# Substitutions in a minibinder against an HPr family phosphocarrier protein

The target is an HPr family phosphocarrier protein from Eubacteriales.

Target sequence: MRTCKILLNTVTDVKEFVSLVSGCTYEVGLVSGRYSVNAKSIMGVFSLDLSKPVTLCAHFDDTDRLFAELRKFKVA

Starting minibinder sequence: GSEEEMMKNIIKWIRKNREALQEMVKKAGNKKMASLLKRLIEMIEKGSKDAEEFIKLFKEFFELFMKED

Backbone model:
Amino acid sequence: MRTCKILLNTVTDVKEFVSLVSGCTYEVGLVSGRYSVNAKSIMGVFSLDLSKPVTLCAHFDDTDRLFAELRKFKVA
Amino acid sequence: GSEEEMMKNIIKWIRKNREALQEMVKKAGNKKMASLLKRLIEMIEKGSKDAEEFIKLFKEFFELFMKED
Repeated sequence: MRTCKILLNTVTDVKEFVSLVSGCTYEVGLVSGRYSVNAKSIMGVFSLDLSKPVTLCAHFDDTDRLFAELRKFKVA
Repeated sequence: GSEEEMMKNIIKWIRKNREALQEMVKKAGNKKMASLLKRLIEMIEKGSKDAEEFIKLFKEFFELFMKED
């Protein structure tokens, strides 16, 4: 399992993120505080407060492409 | 409940991105998408508490939005 912290608060951020994770065959989750949601679910994503950074969790051995594409959303 | 919190989070996102959303809808020329965004904004401005309807409309809107280039 690999994680990173991302910020998804603009229209473009959310659209690009959902498109990216929808192409993944493995499970991708988002965690914010005590909430854990399916990142591929629009309603899951919007159940979180996207004005704050959230933690992405990917459950697969070969996630290098995903995390390279996530760089534009990463917080410091 | 959780639908009420989801509505609040969606409202926050729409308010922050209102101009960008309206511009993208206008450029897309999709009348259904424009109608849905208008209805969502109206519910926000009226202070509607019908989270079920709001979320249903937002889901329809966002699904169309994701299909736009």

Every effect described here comes from comparing predicted interfaces, so structures and outcomes alike are computed rather than measured.

## K16F and N17Y

In helix 1 of the binder, K16 rests against target N9, while N17 contacts target T10 and V11 and hydrogen-bonds to the backbone of target N9 and V11. The mutant scores below the starting design, which remains the running best.

F16 makes no lasting contact, and Y17 loses the bond to V11. A bulky ring may fit this stretch of target backbone less well than a small amide.

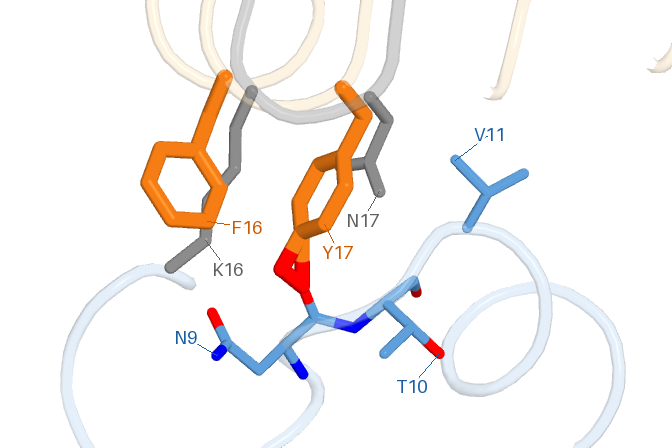
N17Y and K16F near target N9, T10 and V11, with old side chains gray, new ones orange and target residues blue. The close-ups each come from a single predicted structure, whose polar contacts are dashed; some don't hold up in repeat predictions, and the text doesn't count them.

## W13N and F65I

Binder W13, in helix 1, lies across target N9, T10, V11, V14 and F46 and bonds to the backbone of target N9. F65, in helix 3, touches target V11 and K15. Predicted binding is essentially unchanged, and neither substitution is kept.

N13 contacts target F46 and L50 and bonds to the backbone of F46 and L48, while I65 retains only K15. The new hydrogen bonds may offset the lost aromatic packing.

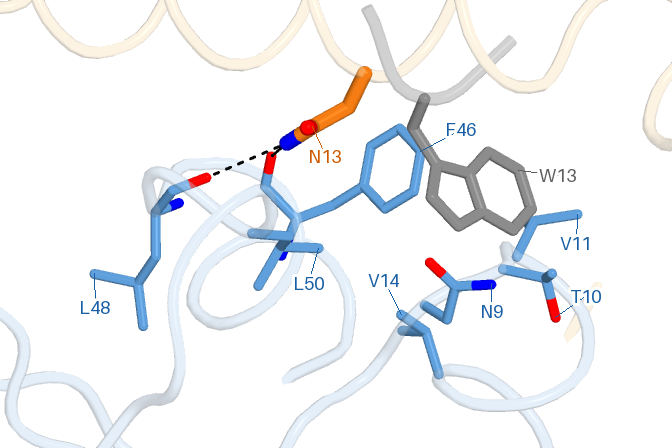
W13N among target N9, T10, V11, V14, F46, L48 and L50.

## N9R and L21A

In helix 1, binder N9 bonds to the backbone of target S47 and contacts L48 and D49, while binder L21 leans on target V11. The pair is predicted to impair binding and is dropped.

R9 preserves the asparagine's contacts without adding a salt bridge to D49, and A21 no longer reaches V11. Lost hydrophobic cover is a plausible cause, although the arginine may contribute.

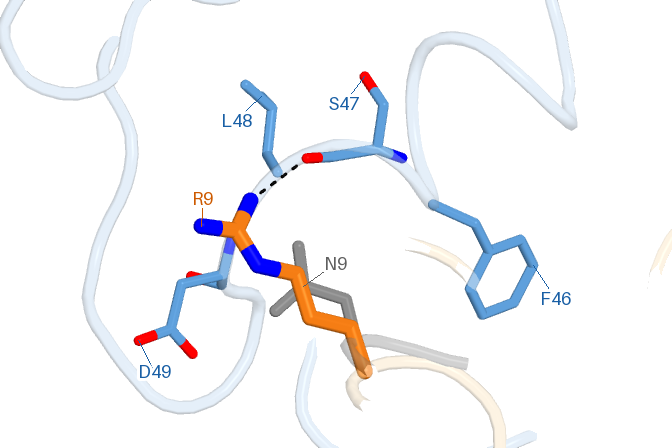
Binder N9R beside target F46, S47, L48 and D49.

## E68F and D69E

At the binder's C terminus, E68 bonds through its backbone to target K15, which binder D69 only grazes. This mutant comes out level with the running best and is not retained.

F68 and E69 reproduce the same contacts. A main-chain hydrogen bond probably depends little on the side chain.

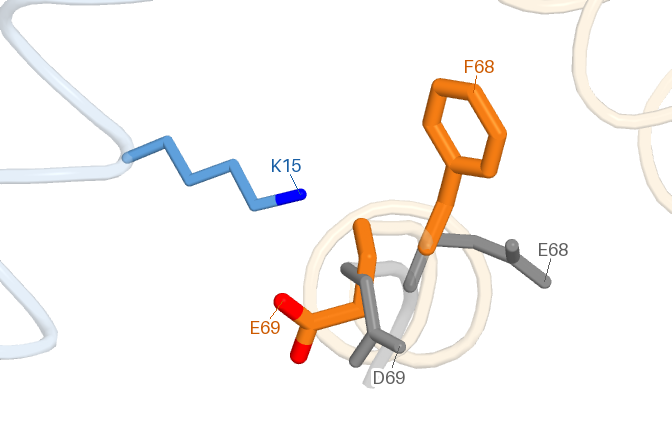
E68F and D69E near target K15.

## E5I and W13Q

Binder E5, early in helix 1, brushes target Y35, while W13 spans the surface from target N9 to F46. The mutant is expected to be a weaker binder, so the starting design stands.

I5 only skims target S47. Q13 contacts target F46 and L50 but leaves V11 and V14, and binder N17 loses both backbone bonds. Unlike asparagine at position 13, glutamine forms no replacement hydrogen bonds, which may explain the difference.

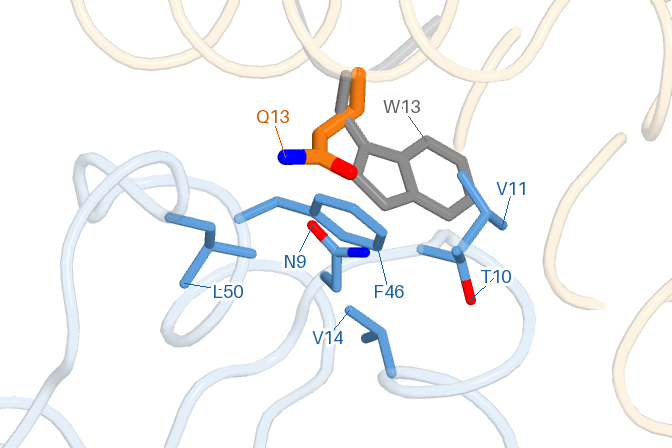
W13Q among target N9, T10, V11, V14, F46 and L50.

## K12R and F58Y

Binder K12, in helix 1, lies against target D49 and forms a salt bridge with it. F58, in helix 3, sits on target M43 and F46. Together the substitutions are predicted to destabilize the complex, and both are discarded.

R12 keeps the salt bridge but loses the packing, and Y58 retains both partners. A hydroxyl may be unwelcome on this nonpolar patch, but the contacts do not settle the cause.

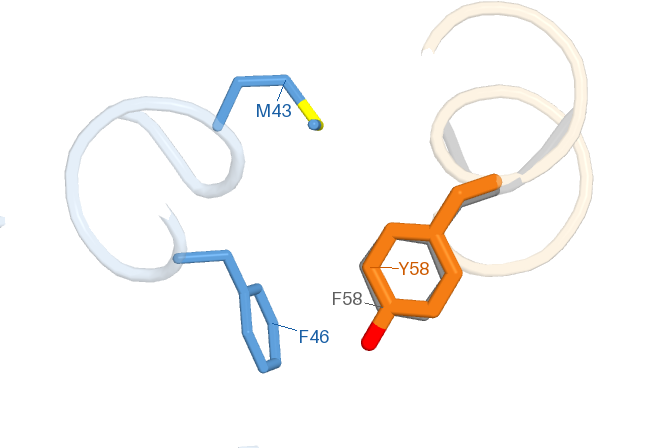
F58Y against target M43 and F46.

## I10E and E68L

Binder I10, in helix 1, presses on target F46, and E68 makes the tail's backbone bond to target K15. The mutant comes out behind in the prediction and is set aside.

E10 has only marginal contact with target M43 and F46, whereas L68 keeps the backbone bond. The likelier cost is at position 10, where a carboxylate replaces a hydrophobic partner of the aromatic ring.

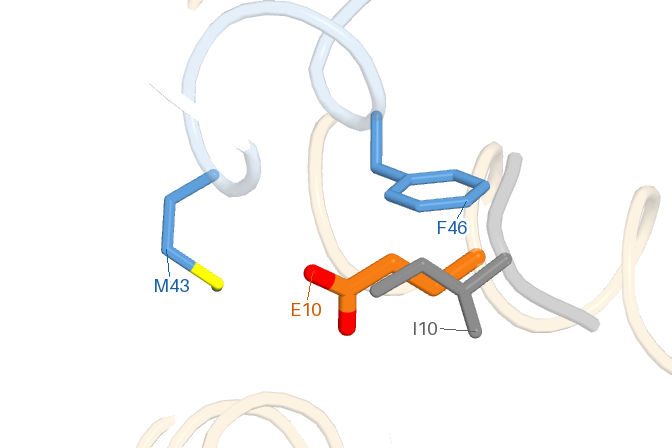
I10E near target M43 and F46.

## F62L and E68D

Binder F62, in helix 3, fits against target V14, I42 and F46, while E68 bonds to target K15. The prediction shows no appreciable change, and the running best stays.

L62 keeps I42 and F46 but loses V14, and D68 gives up the bond. Binder M66 now reaches target I42, and W13 reaches target L50, so repacking by neighbors may compensate for the smaller side chain.

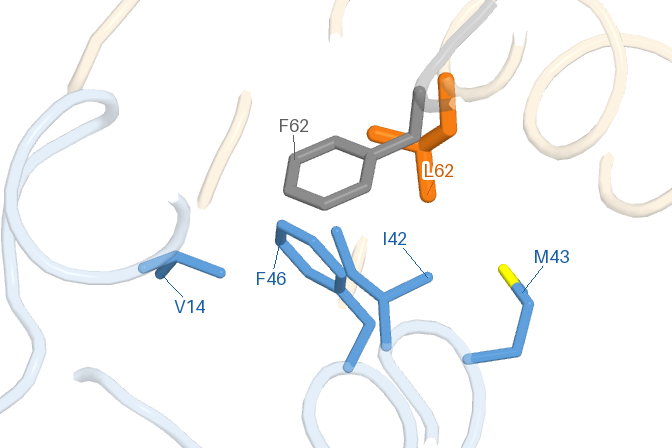
F62L beside target V14, I42, M43 and F46.

## K16Q and I55N

Binder K16 contacts target N9, and I55, in helix 3, lies at the fringe of target M43. This combination is predicted to improve binding and becomes the running best.

Q16 only grazes target S51, and N55 remains marginal to M43. Elsewhere, binder E5 gains a hydrogen bond to target Y35, and W13 gains contact with target L50. The benefit appears indirect and cannot be assigned to either substitution.

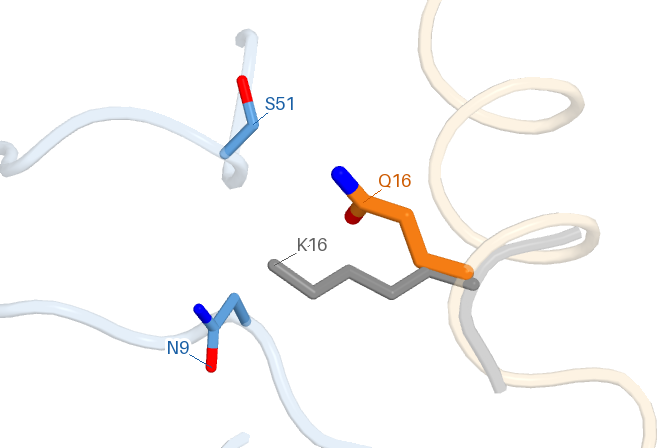
K16Q near target N9 and S51.

## Q16N and E68L

Binder Q16 has slight contact with target S51, and the E68 backbone bonds to target K15. The mutant scores about even with the running best and is not carried forward.

N16 and L68 behave like their predecessors. Binder W13 gains target T10, while F65 loses its backbone bond to K15. Neither replaced side chain makes much contact, which probably accounts for the tolerance.

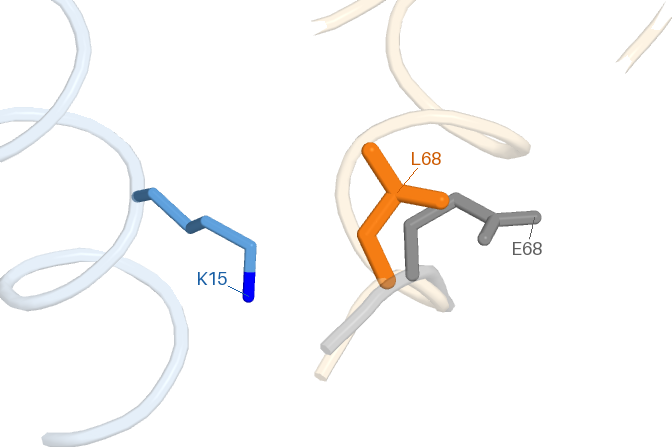
E68L next to target K15.

## E5R and W13F

Binder E5 hydrogen-bonds to target Y35. W13 contacts target V11, V14, F46 and L50 and bonds to the backbone of target N9. The mutant comes out ahead in the prediction, and both substitutions join the running best.

R5 lies along Y35 and bonds to the backbone of target S47. F13 gives up the tryptophan's hydrogen bond but keeps its hydrophobic partners and adds target T10. The arginine's reach, a better fit of the smaller ring, or both could be responsible.

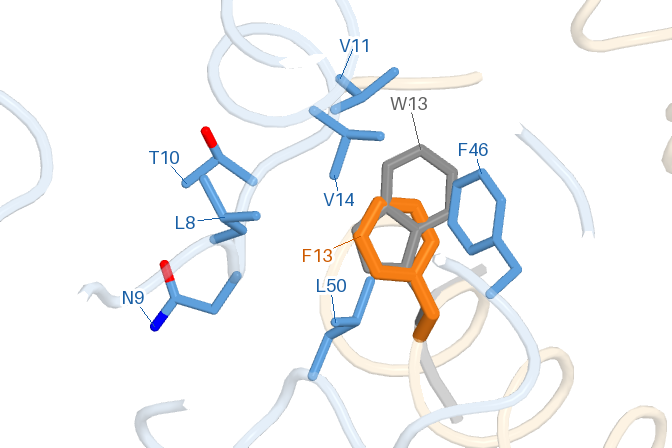
W13F among target L8, N9, T10, V11, V14, F46 and L50.

## N9K and F58M

Binder N9 bonds to the backbone of target S47 and touches L48 and D49, while F58 covers target M43 and F46. The pair is predicted to destabilize the complex severely and is rejected.

K9 merely rests on S47, and M58 loses F46. Binder R5 also loses its S47 bond, I10 its F46 contact and K12 its salt bridge. Since arginine preserved the contacts at position 9, length and charge alone seem insufficient to explain this, and removal of the ring at 58 may share the blame.

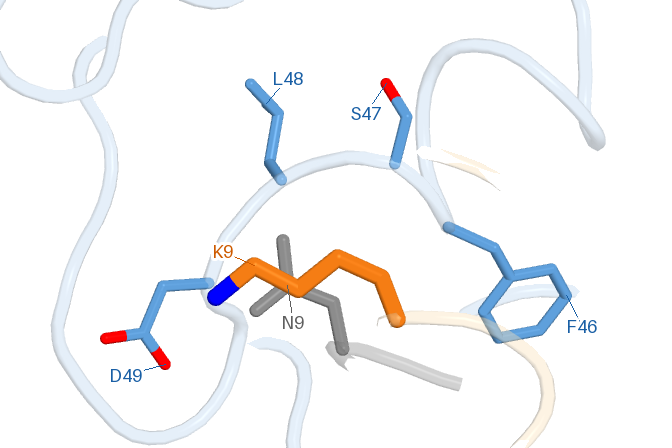
Binder N9K beside target F46, S47, L48 and D49.

## R5H and A20D

Binder R5 engages target Y35 and the S47 backbone, while A20, further along helix 1, scarcely meets target V11. Expected binding strength is about the same, so R5 and A20 remain.

H5 makes both of the arginine's interactions, which suggests that a flat hydrogen-bond donor suffices here. D20 has no stable partner, and binder N17 loses its bond to V11 without evident net cost.

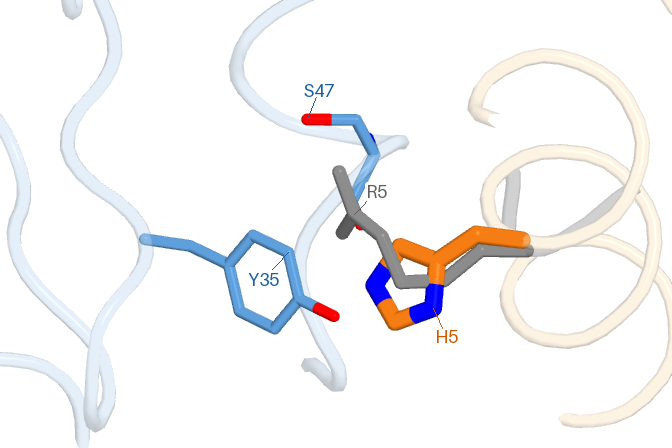
R5H near target Y35 and S47.

## F13L and L21Y

Binder F13 contacts target T10, V11, V14, F46 and L50, and L21 also touches V11. The mutant scores far below the running best and is discarded.

L13 gains target N9 but loses V11 and V14, and Y21 makes no persistent contact. Both substitutions withdraw packing from V11, a likely source of the penalty even though binder F58 now reaches that residue.

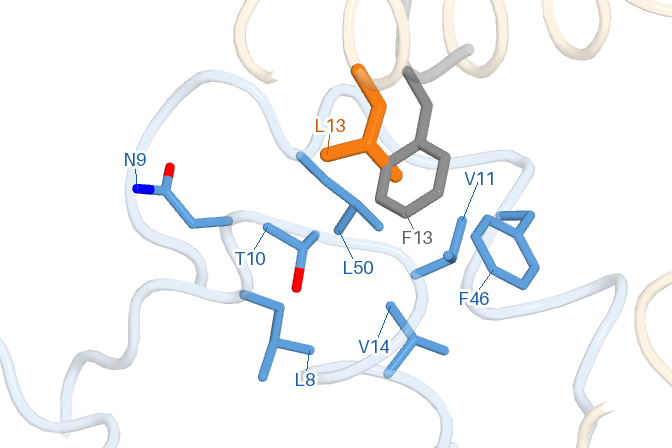
F13L among target L8, N9, T10, V11, V14, F46 and L50.

## M6E and F13M

Binder M6, in helix 1, lies on target M43 and S47, and F13 occupies the patch around target V14 and F46. A much weaker binder is expected from this pair, and the running best is unchanged.

E6 loses M43. M13 keeps target V11 but, like leucine, misses V14, and binder N17 loses its V11 bond. Charge near a nonpolar surface and loss of the rigid ring may both contribute.

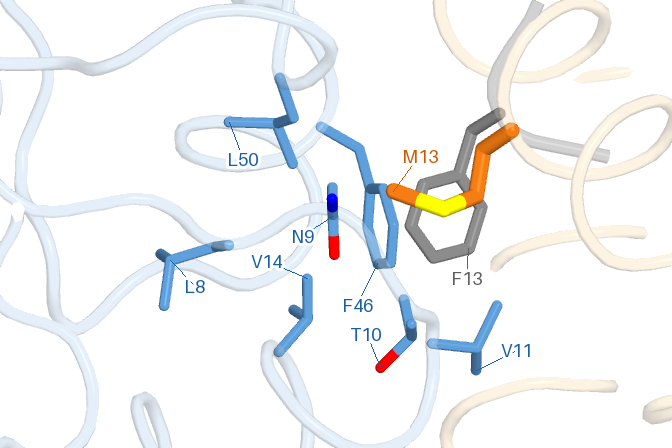
F13M among target L8, N9, T10, V11, V14, F46 and L50.

## F65I and E68L

Binder F65 contacts target V11 and K15, and both F65 and E68 bond to K15 through their backbones. The substitutions are predicted to stabilize the complex, and both are kept.

I65 only brushes V11 and K15, L68 retains its bond, and binder M66 gains a backbone bond to K15. The end of helix 3 may settle more favorably against this lysine. Each substitution appeared earlier with other partners without a gain, so neither can be credited alone.

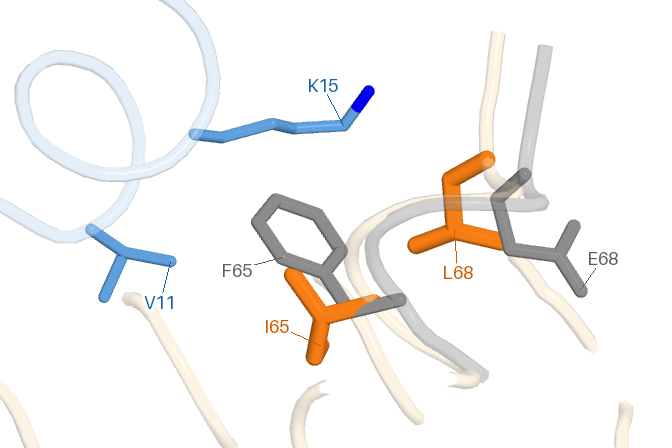
F65I and E68L near target V11 and K15.

## Final design

The overall best carries E5R, W13F, K16Q, I55N, F65I and E68L. It scores far above the starting design, and its interface is predicted with confidence.

Final sequence: GSEERMMKNIIKFIRQNREALQEMVKKAGNKKMASLLKRLIEMIEKGSKDAEEFNKLFKEFFELIMKLD

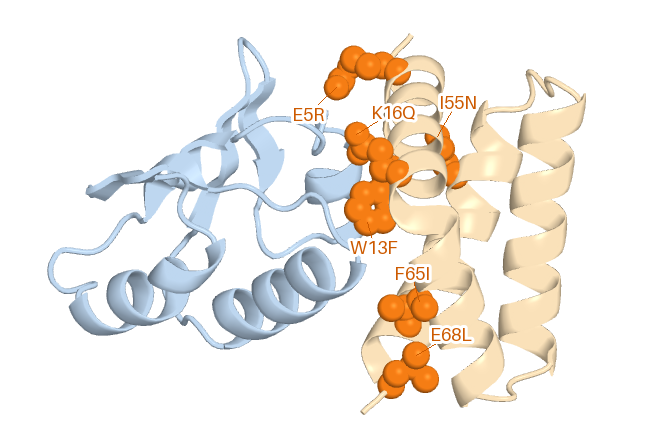
The final complex, with the target pale blue, the binder pale orange and side chains that differ from the start as orange spheres.

## What the predictions favor

The predictions favor a hydrophobic binder face over target V11, V14, I42, M43 and F46. Binder F13 and F62 form its center, M6, I10 and F58 cover the M43 and F46 side, and L21 and M24 cover V11. Position 13 fares best in designs with phenylalanine, although a backbone-bonding asparagine is tolerated in place of tryptophan. Position 62 accepts leucine.

Around this face, the favored side chains are polar. Binder N9 and N17 offer small amides to the target backbone, K12 pairs with target D49, and arginine or histidine at position 5 links target Y35 and S47. Amides suit the peripheral binder positions 16 and 55. Near the C terminus, binder M66 contacts target K15, V18 and S19, and the main chain bonds to K15, with I65 and L68 favored together.

Because substitutions come in pairs, the liabilities are inferred. The predictions disfavor designs with glutamate at binder position 6 or 10, a long basic residue at 9, glutamine, leucine or methionine at 13, aromatic rings at both 16 and 17, alanine or tyrosine at 21, and tyrosine or methionine at 58.